The target was a DUF952 domain-containing protein from Algimonas.

Target sequence: MPIDPTPTPSEPAFIYKIFSPADWATFQCDGLTHGSVLDQTDGFIHFSTIGQLQGTLDRHYATAAQIVLAEIDRTALNGSELCWESSRGGALFPHLYGSLPRSALRRHWILRPGSDGRYDVSAIG

Starting antibody Fv, numbered sequentially along each chain: VH: QVQLVQSGSELKKPGASVRISCKASGYTYKGGRINWVRQAPGQGLEWMGWIGLFRGETTYAQAFTGRFVFSLDTSVNTAYLQINSLEAGDTAVYYCARRGHYDDDPGDYWGQGTLVTVSS VL: QSALTQPPSASGSPGQSVTISCTGTSSDIGGYNYVSWYQQHPGSAPKLIIYEVSKRPSGVPDRFSGSKSGNTASLTVSGLQAEDEADYYCSSYTSSATTVFGGGTKLTVL

Backbone model:
Amino acid sequence: MPIDPTPTPSEPAFIYKIFSPADWATFQCDGLTHGSVLDQTDGFIHFSTIGQLQGTLDRHYATAAQIVLAEIDRTALNGSELCWESSRGGALFPHLYGSLPRSALRRHWILRPGSDGRYDVSAIG
Amino acid sequence: QVQLVQSGSELKKPGASVRISCKASGYTYKGGRINWVRQAPGQGLEWMGWIGLFRGETTYAQAFTGRFVFSLDTSVNTAYLQINSLEAGDTAVYYCARRGHYDDDPGDYWGQGTLVTVSS
Amino acid sequence: QSALTQPPSASGSPGQSVTISCTGTSSDIGGYNYVSWYQQHPGSAPKLIIYEVSKRPSGVPDRFSGSKSGNTASLTVSGLQAEDEADYYCSSYTSSATTVFGGGTKLTVL
């Protein structure tokens, strides 16, 4: 299925996946992932750019005690499966219509919320 | 703004076929899934299954694994539900629906519904 | 596959609170934090009011709240208003990678 006609290709080299500890363990064990339950329900793996990451954490991970943040080399993914799609807010988010191989993983961080309950990702990127 | 616009109501005789269209307005279909949901008069919602927009893969609820066919035409940004060998019990409103993006403010997009009436 | 079980009706007076239950199994509600609630007024398509058990889309008043315990999800509507009179459906992701709906609850505002 062809790509939505989205704005042009100043796409970042790195995109970010937030894992639960359990999903991270499975990803490491299997060498690939088809995404979380949410991802599988939506039909694609959700990613964030570095600029979107804090917002995603605040909106959807406010109650999570721990996450694993994975930095993914976008160029190691199958480009025909990676689509930049509009949210209801109008921002473009990277969505992978395929599996995420461990070989695309560049770095990861194990993160816990700070004393204010927020994850601090200002040092990432 | 994303909207799903469905084809108009249909009046059919038993044994005929009908094809309901579901076209995205405001952007081109590119990914995710279109769900089909049936609601018989005075009854609740019944999930019929989905078609994946990226590869055209389908999943049908068990009750809908025979006469009901989902298809996709990306060149006209439209998903289809075809119902073959119509029976009186197929009289219902048929909705297409897709999930909004989880990324920042998820919600669902629903078509307005297509009434199919099957009577002799 | 059995549908999720909801009471067929519920009622309350303006300003009161009403809770609608939605009971499934460990293979759906109990196993996943992916429960949704939909409001449907007559003649209209359903509208999502709760996703992921307890989250509200933009524009949904905070008097709508969701929760779950074990295999039962709950929708609570507080501060009832006349416009809340509608049918309410729960739904859940299943271990078969499908979706199931509850039978629906007709909420009457007295």
């Amino acid at each position: 299925m062809p790509i939505d006609p989205t704005p042009t290709p100043s796409e970042p080299a790195f995109i970010y996946k937030i894992f639960s500890p359990a999903d991270w363990a499975t990803f490491q064990c299997d060498g690939l992932t088809h995404g979380s339950v949410l991802d599988q329900t939506d039909g694609f793996i959700h990613f964030s750019t570095i600029g979107q990451l804090q917002g995603t954490l605040d909106r959807h991970y406010a109650t999570a005690a721990q996450i694993v943040l994975a930095e993914i080399d976008r160029t190691a993914l199958n480009g025909s499966e990676l689509c930049w799609e509009s949210s209801r807010g109008g921002a473009l988010f990277p969505h992978l219509y395929g599996s995420l191989p461990r070989s695309a993983l560049r770095r990861h961080w194990i993160l816990r919320p700070g004393s204010d309950g927020r994850y601090d990702v200002s040092a990432i990127g | 703004q994303v909207q799903l616009v469905q084809s108009g109501s249909e009046l059919k005789k038993p044994g005929a076929s009908v094809r309901i269209s579901c076209k995205a307005s405001g952007y081109t279909y590119k990914g995710g899934r279109i769900n089909w949901v049936r609601q018989a008069p005075g009854q609740g919602l019944e999930w019929m299954g989905w078609i994946g927009l990226f590869r055209g893969e389908t999943t049908y609820a068990q009750a809908f694994t025979g006469r009901f066919v989902f298809s996709l035409d990306t060149s006209v940004n439209t998903a289809y539900l075809q119902i073959n060998s119509l029976e009186a019990g197929d009289t219902a409103v048929y909705y297409c629906a897709r999930r909004g993006h989880y990324d920042d403010d998820p919600g669902d997009y629903w078509g307005q519904g297509t009434l199919v009436t099957v009577s002799s | 596959q059995s549908a999720l079980t909801q009471p067929p009706s519920a009622s309350g007076s303006p300003g009161q609170s009403v809770t609608i239950s939605c009971t499934g199994t460990s293979s759906d509600i109990g196993g996943y934090n992916y429960v949704s609630w939909y409001q449907q007024h007559p003649g209209s398509a359903p509208k999502l009011i709760i996703y992921e058990v307890s989250k509200r889309p933009s524009g949904v008043p905070d008097r709508f709240s969701g929760s779950k315990s074990g295999n039962t999800a709950s929708l609570t509507v507080s501060g009832l208003q006349a416009e809340d009179e509608a049918d309410y459906y729960c739904s859940s992701y299943t271990s078969s990678a499908t979706t199931v709906f509850g039978g629906g609850t007709k909420l009457t505002v007295l």

All structures and binding effects described here were predicted by computation, not measured.

The first variant combined heavy-chain G32E and H101T. The backbone of G32 in CDR-H1 had hydrogen-bonded to target Y97, while H101 in CDR-H3 had contacted target E85, S86, S87 and H95. Predicted affinity worsened, and the starting design was kept. No reliable bound structure emerged, so contacts could not explain the loss or assign it to either mutation.

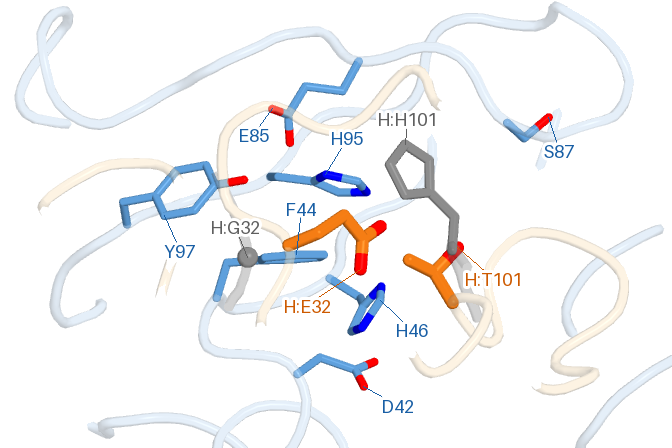
Heavy-chain G32E and H101T near target E85, H95 and Y97, with old side chains gray, new ones orange and target residues blue. The close-ups each come from a single predicted structure, whose polar contacts are dashed; the discussion ignores those that don't recur across predictions.

Heavy-chain K30P was paired with light-chain Y34F. K30 in CDR-H1 had only grazed target E85 and Y97, and Y34 in CDR-L1 had rested on target L38 and T41. This form was predicted to perform better than the starting design, and both mutations were carried forward. P30 lay against target E85, F34 added target V37, and heavy-chain Y29 reached target F44. A stiffer loop and a less polar ring may both have helped, but their effects were not separated.

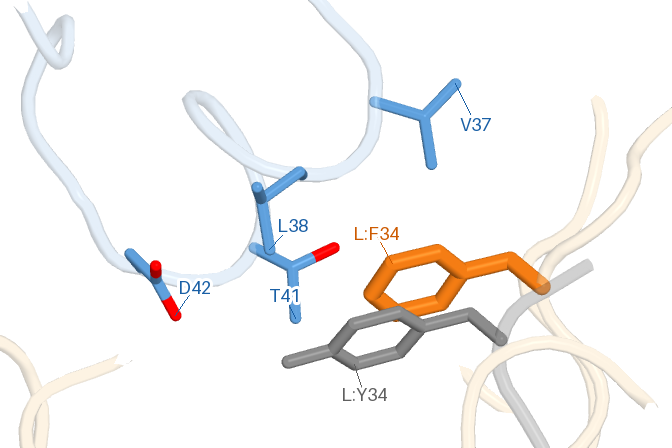
Light-chain Y34F beside target V37, L38, T41 and D42.

Heavy-chain F54Q replaced a CDR-H2 ring that had packed against target C83 and Y97. Carrying it, the binder was expected to attach far less firmly than the best design so far. The complex could not be modelled with confidence, but a flexible, polar amide was plausibly a poor substitute for aromatic packing.

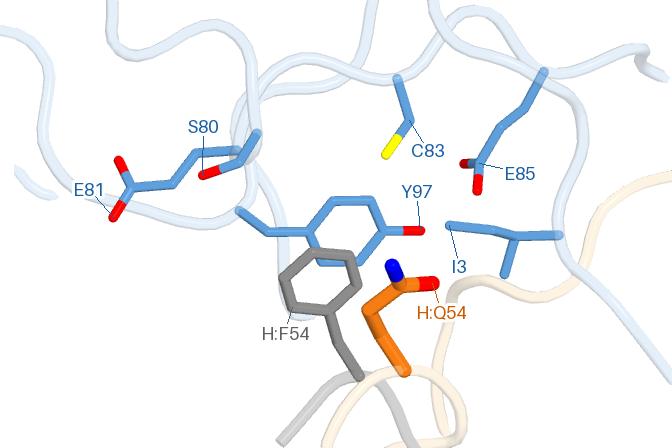
Heavy-chain F54Q near target S80, E81, C83 and Y97.

Heavy-chain Y102W enlarged a CDR-H3 residue that had contacted target L38 and hydrogen-bonded to target H60. The variant was predicted to bind more strongly and became the best design so far. W102 kept those partners and also reached target H46, T56 and Y61. The broader indole probably filled this partly aromatic site more completely.

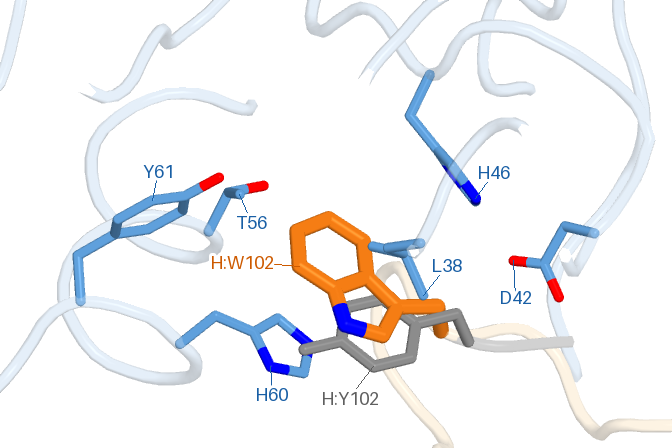
Heavy-chain Y102W among target L38, H46, T56, H60 and Y61.

Heavy-chain Y27K and P30L altered CDR-H1, where Y27 had leaned on target R88 and P30 on target E85. Computed affinity fell, and neither was retained. K27 met target S86 instead, and L30 still touched E85, but the backbone hydrogen bonds of heavy-chain G31 and G32 were rearranged. Removing proline may have unsettled the loop, or lysine may have been unwelcome near target R88.

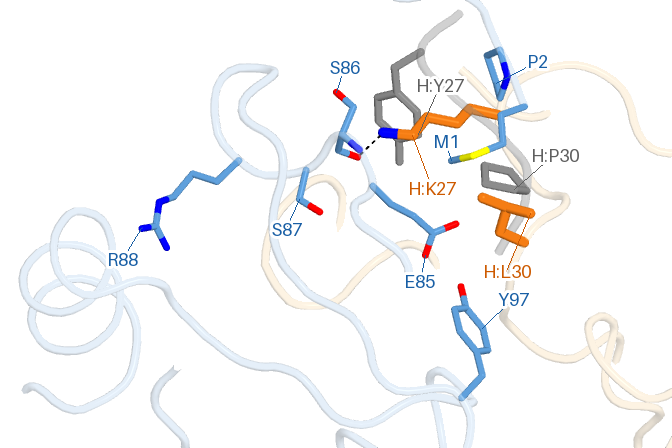
Heavy-chain Y27K and P30L near target E85, S86, R88 and Y97.

Heavy-chain R33H and L53T were introduced together. R33 in CDR-H1 had hydrogen-bonded to the backbone of target Q40 and T41 and touched G43, whereas L53 in CDR-H2 had no stable partner. In the predictions this form outperformed the best design so far, and both mutations were kept. H33 preserved the bond to target T41 and added packing and a backbone-to-backbone hydrogen bond with target D42, while T53 formed no lasting contact. The compact histidine may have fitted this stretch more closely, although an indirect contribution from T53 could not be excluded.

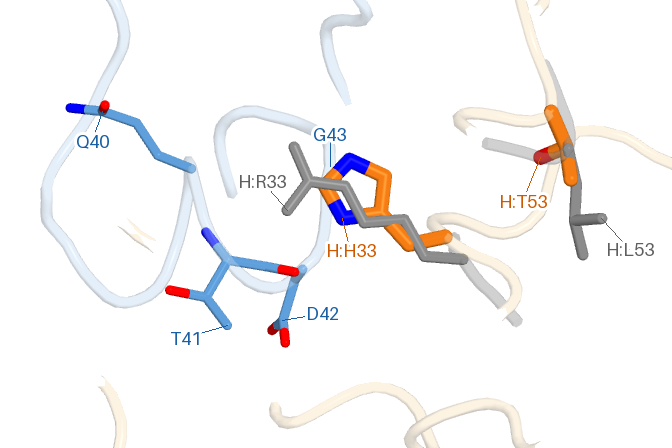
Heavy-chain R33H and L53T with target Q40, T41, D42 and G43.

Heavy-chain W102R and D104G changed CDR-H3, where W102 had contacted target L38, H46, T56, H60 and Y61, and D104 had lain against target F93. With this pair, the binder was expected to hold the target less firmly. R102 hydrogen-bonded to target Y61 but gave up H46 and T56, and G104 only brushed target S87 and R88. Reduced packing at either position, or a more flexible loop, could have been responsible.

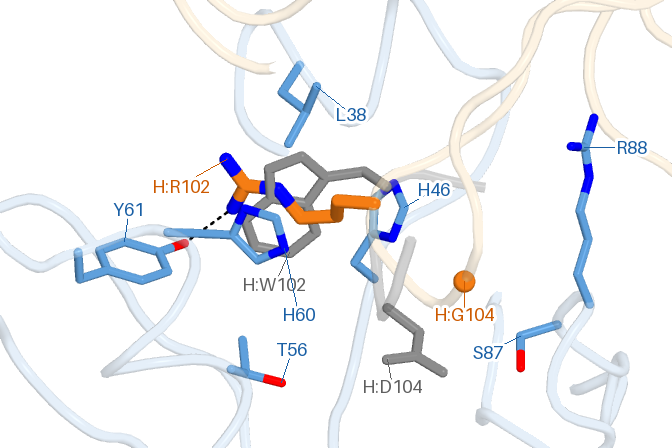
Heavy-chain W102R and D104G near target L38, H60, Y61, S87 and R88.

Heavy-chain D103T removed a CDR-H3 carboxylate that had hydrogen-bonded to target H46 and H95 beside target F93. The variant was predicted to bind less strongly. T103 touched target T56 and F93 but bonded to neither histidine, suggesting that packing by a neutral side chain could not replace those polar interactions.

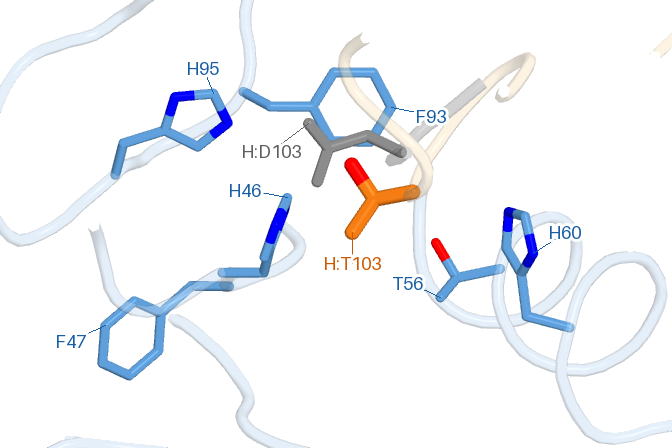
Heavy-chain D103T among target H46, T56, F93 and H95.

Heavy-chain F54K put a charge in place of the ring that by then rested on target S80, E81 and Y97. Modelled affinity dropped sharply. K54 formed a salt bridge with target E85 and still touched Y97, but heavy-chain P30 lost its packing and heavy-chain G31 its bond to E85. As with glutamine, the missing ring probably mattered most, and the new charge pair did not compensate.

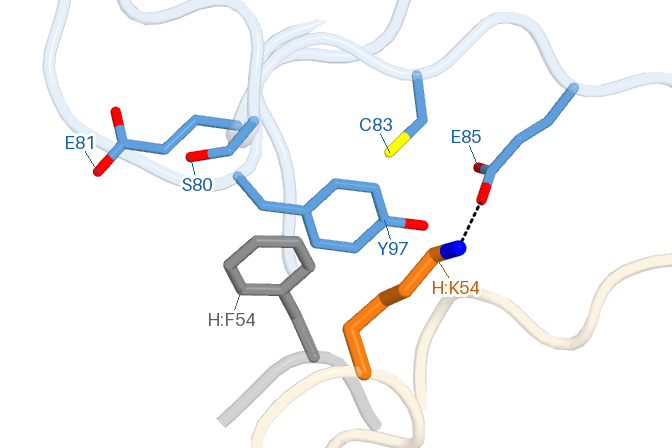
Heavy-chain F54K near target S80, E81, E85 and Y97.

Light-chain P57W enlarged a CDR-L2 residue that had made only glancing contact with target R88. This form was computed to perform on a par with the best design so far and was not adopted. W57 packed against target R88, but covering that flexible loop side chain apparently brought little net benefit.

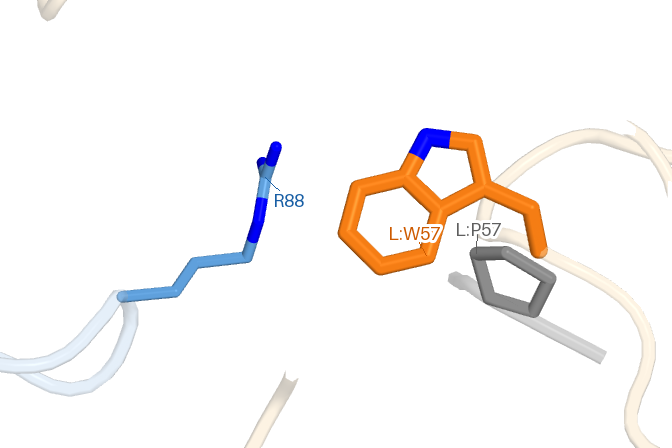
Light-chain P57W beside target R88.

Heavy-chain F54W and R55M changed adjacent CDR-H2 residues. F54 had contacted target S80, E81 and Y97, while R55 had formed a salt bridge with E81 and a hydrogen bond to the Y97 backbone. Carrying both mutations, the binder was expected to attach less firmly. W54 kept the same partners, whereas M55 held none. The lost arginine interactions were therefore the likelier cause, although neither mutation was tested alone.

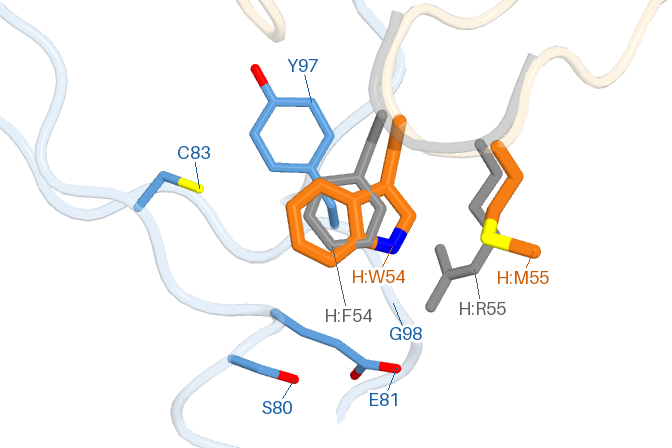
Heavy-chain F54W and R55M near target S80, E81, Y97 and G98.

Heavy-chain H101S shortened a residue that had touched target F44, E85 and H95 and hydrogen-bonded to the target S86 backbone. The variant was predicted to bind about as strongly, and H101 stayed. S101 contacted only target S87, so the histidine's contacts seemed dispensable. This cast suspicion on G32E in the first variant, though that design had carried threonine here in a different background.

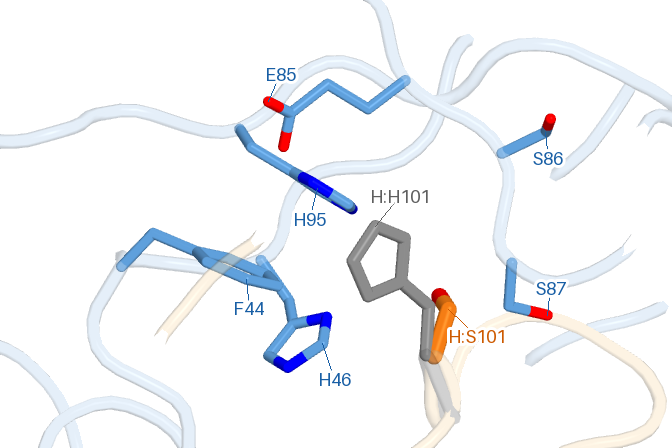
Heavy-chain H101S among target F44, E85, S86, S87 and H95.

Light-chain T94M altered a CDR-L3 residue that had scarcely reached target V37. Predicted affinity was essentially maintained, and the mutation was not carried forward. M94 made no persistent contact, consistent with a position outside the binding surface.

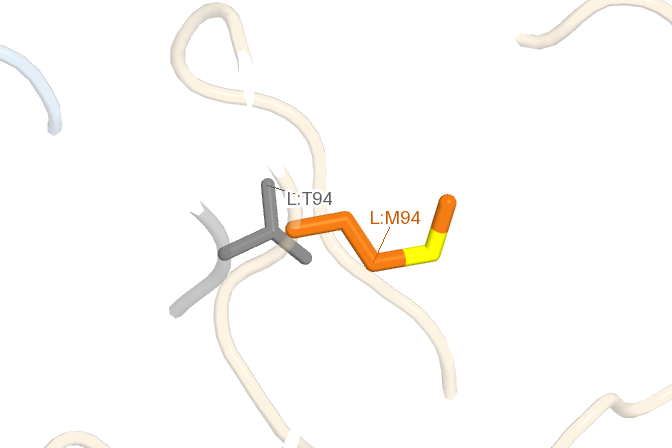
Light-chain T94M, with no target residue close enough to be drawn.

Heavy-chain D103N and G107A were combined in CDR-H3. D103 had bonded to target H46 and H95 and touched F93, while G107 had skimmed target R88. This form was predicted to perform far worse than the best design so far. N103 hydrogen-bonded to target D42 instead, and A107 had no stable partner. Together with D103T, this suggested that the histidines favored a carboxylate, although alanine may also have distorted the loop.

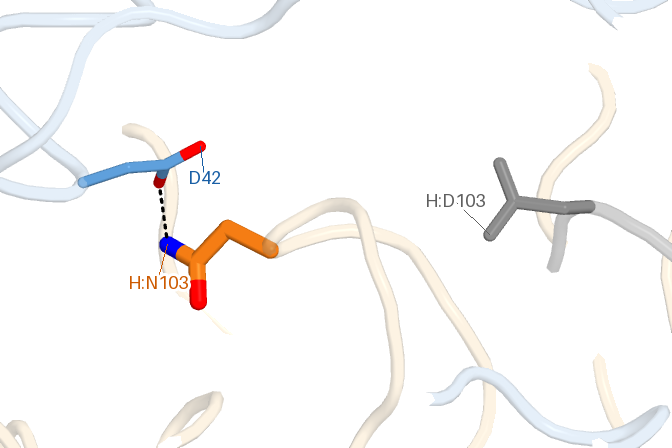
Heavy-chain D103N near target D42, with the old binder laid onto the new pose.

Heavy-chain D105E lengthened a CDR-H3 side chain that by then only brushed target S87 and R88. With it, the binder was expected to attach about as firmly, and D105 was kept. E105 merely grazed target R88, so the extra reach apparently found no useful partner.

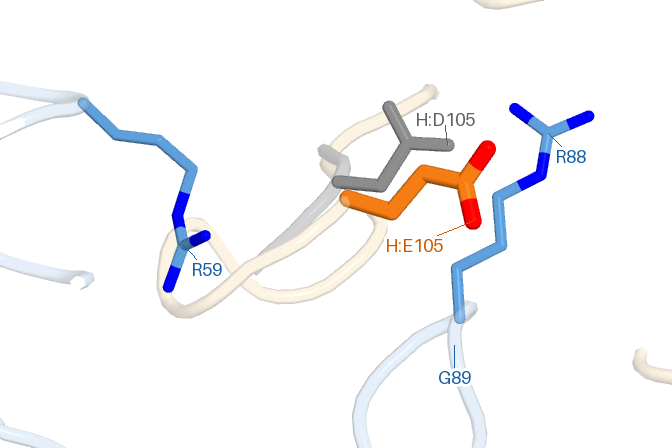
Heavy-chain D105E near target R59, R88 and G89.

The best design overall carried heavy-chain K30P, R33H, L53T and Y102W with light-chain Y34F. It was predicted to bind far better than the starting design, and its interface was modelled with confidence.

Final sequence: VH: QVQLVQSGSELKKPGASVRISCKASGYTYPGGHINWVRQAPGQGLEWMGWIGTFRGETTYAQAFTGRFVFSLDTSVNTAYLQINSLEAGDTAVYYCARRGHWDDDPGDYWGQGTLVTVSS VL: QSALTQPPSASGSPGQSVTISCTGTSSDIGGYNFVSWYQQHPGSAPKLIIYEVSKRPSGVPDRFSGSKSGNTASLTVSGLQAEDEADYYCSSYTSSATTVFGGGTKLTVL

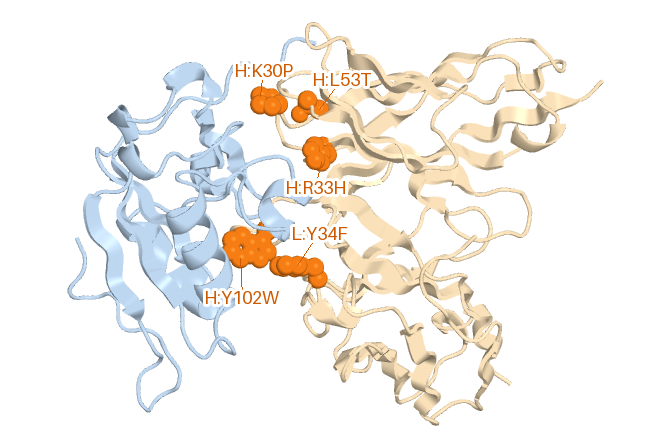
The whole final complex, with the target pale blue, the binder pale orange and side chains that differ from the start as orange spheres.

The predictions favored an interface carried mainly by the heavy chain. It called for a large aromatic at position 102 against target L38, H46, T56, H60 and Y61, an aspartate at 103 for target H46 and H95, and phenylalanine at 54 against target Y97. Paired mutations gave less direct support for heavy-chain R55 opposite target E81, H33 along target T41 to G43, and P30 followed by glycines bonding to target E85 and Y97, as well as for light-chain F34 against target L38. The substitutions tried at heavy-chain 101 and 105 and light-chain 57 and 94 made little predicted difference. The changes to avoid were polar or charged replacements at heavy-chain 54, neutral ones at 103 and, less certainly, loss of the ring at 102, the arginine at 55, the proline at 30 or the glycine at 32.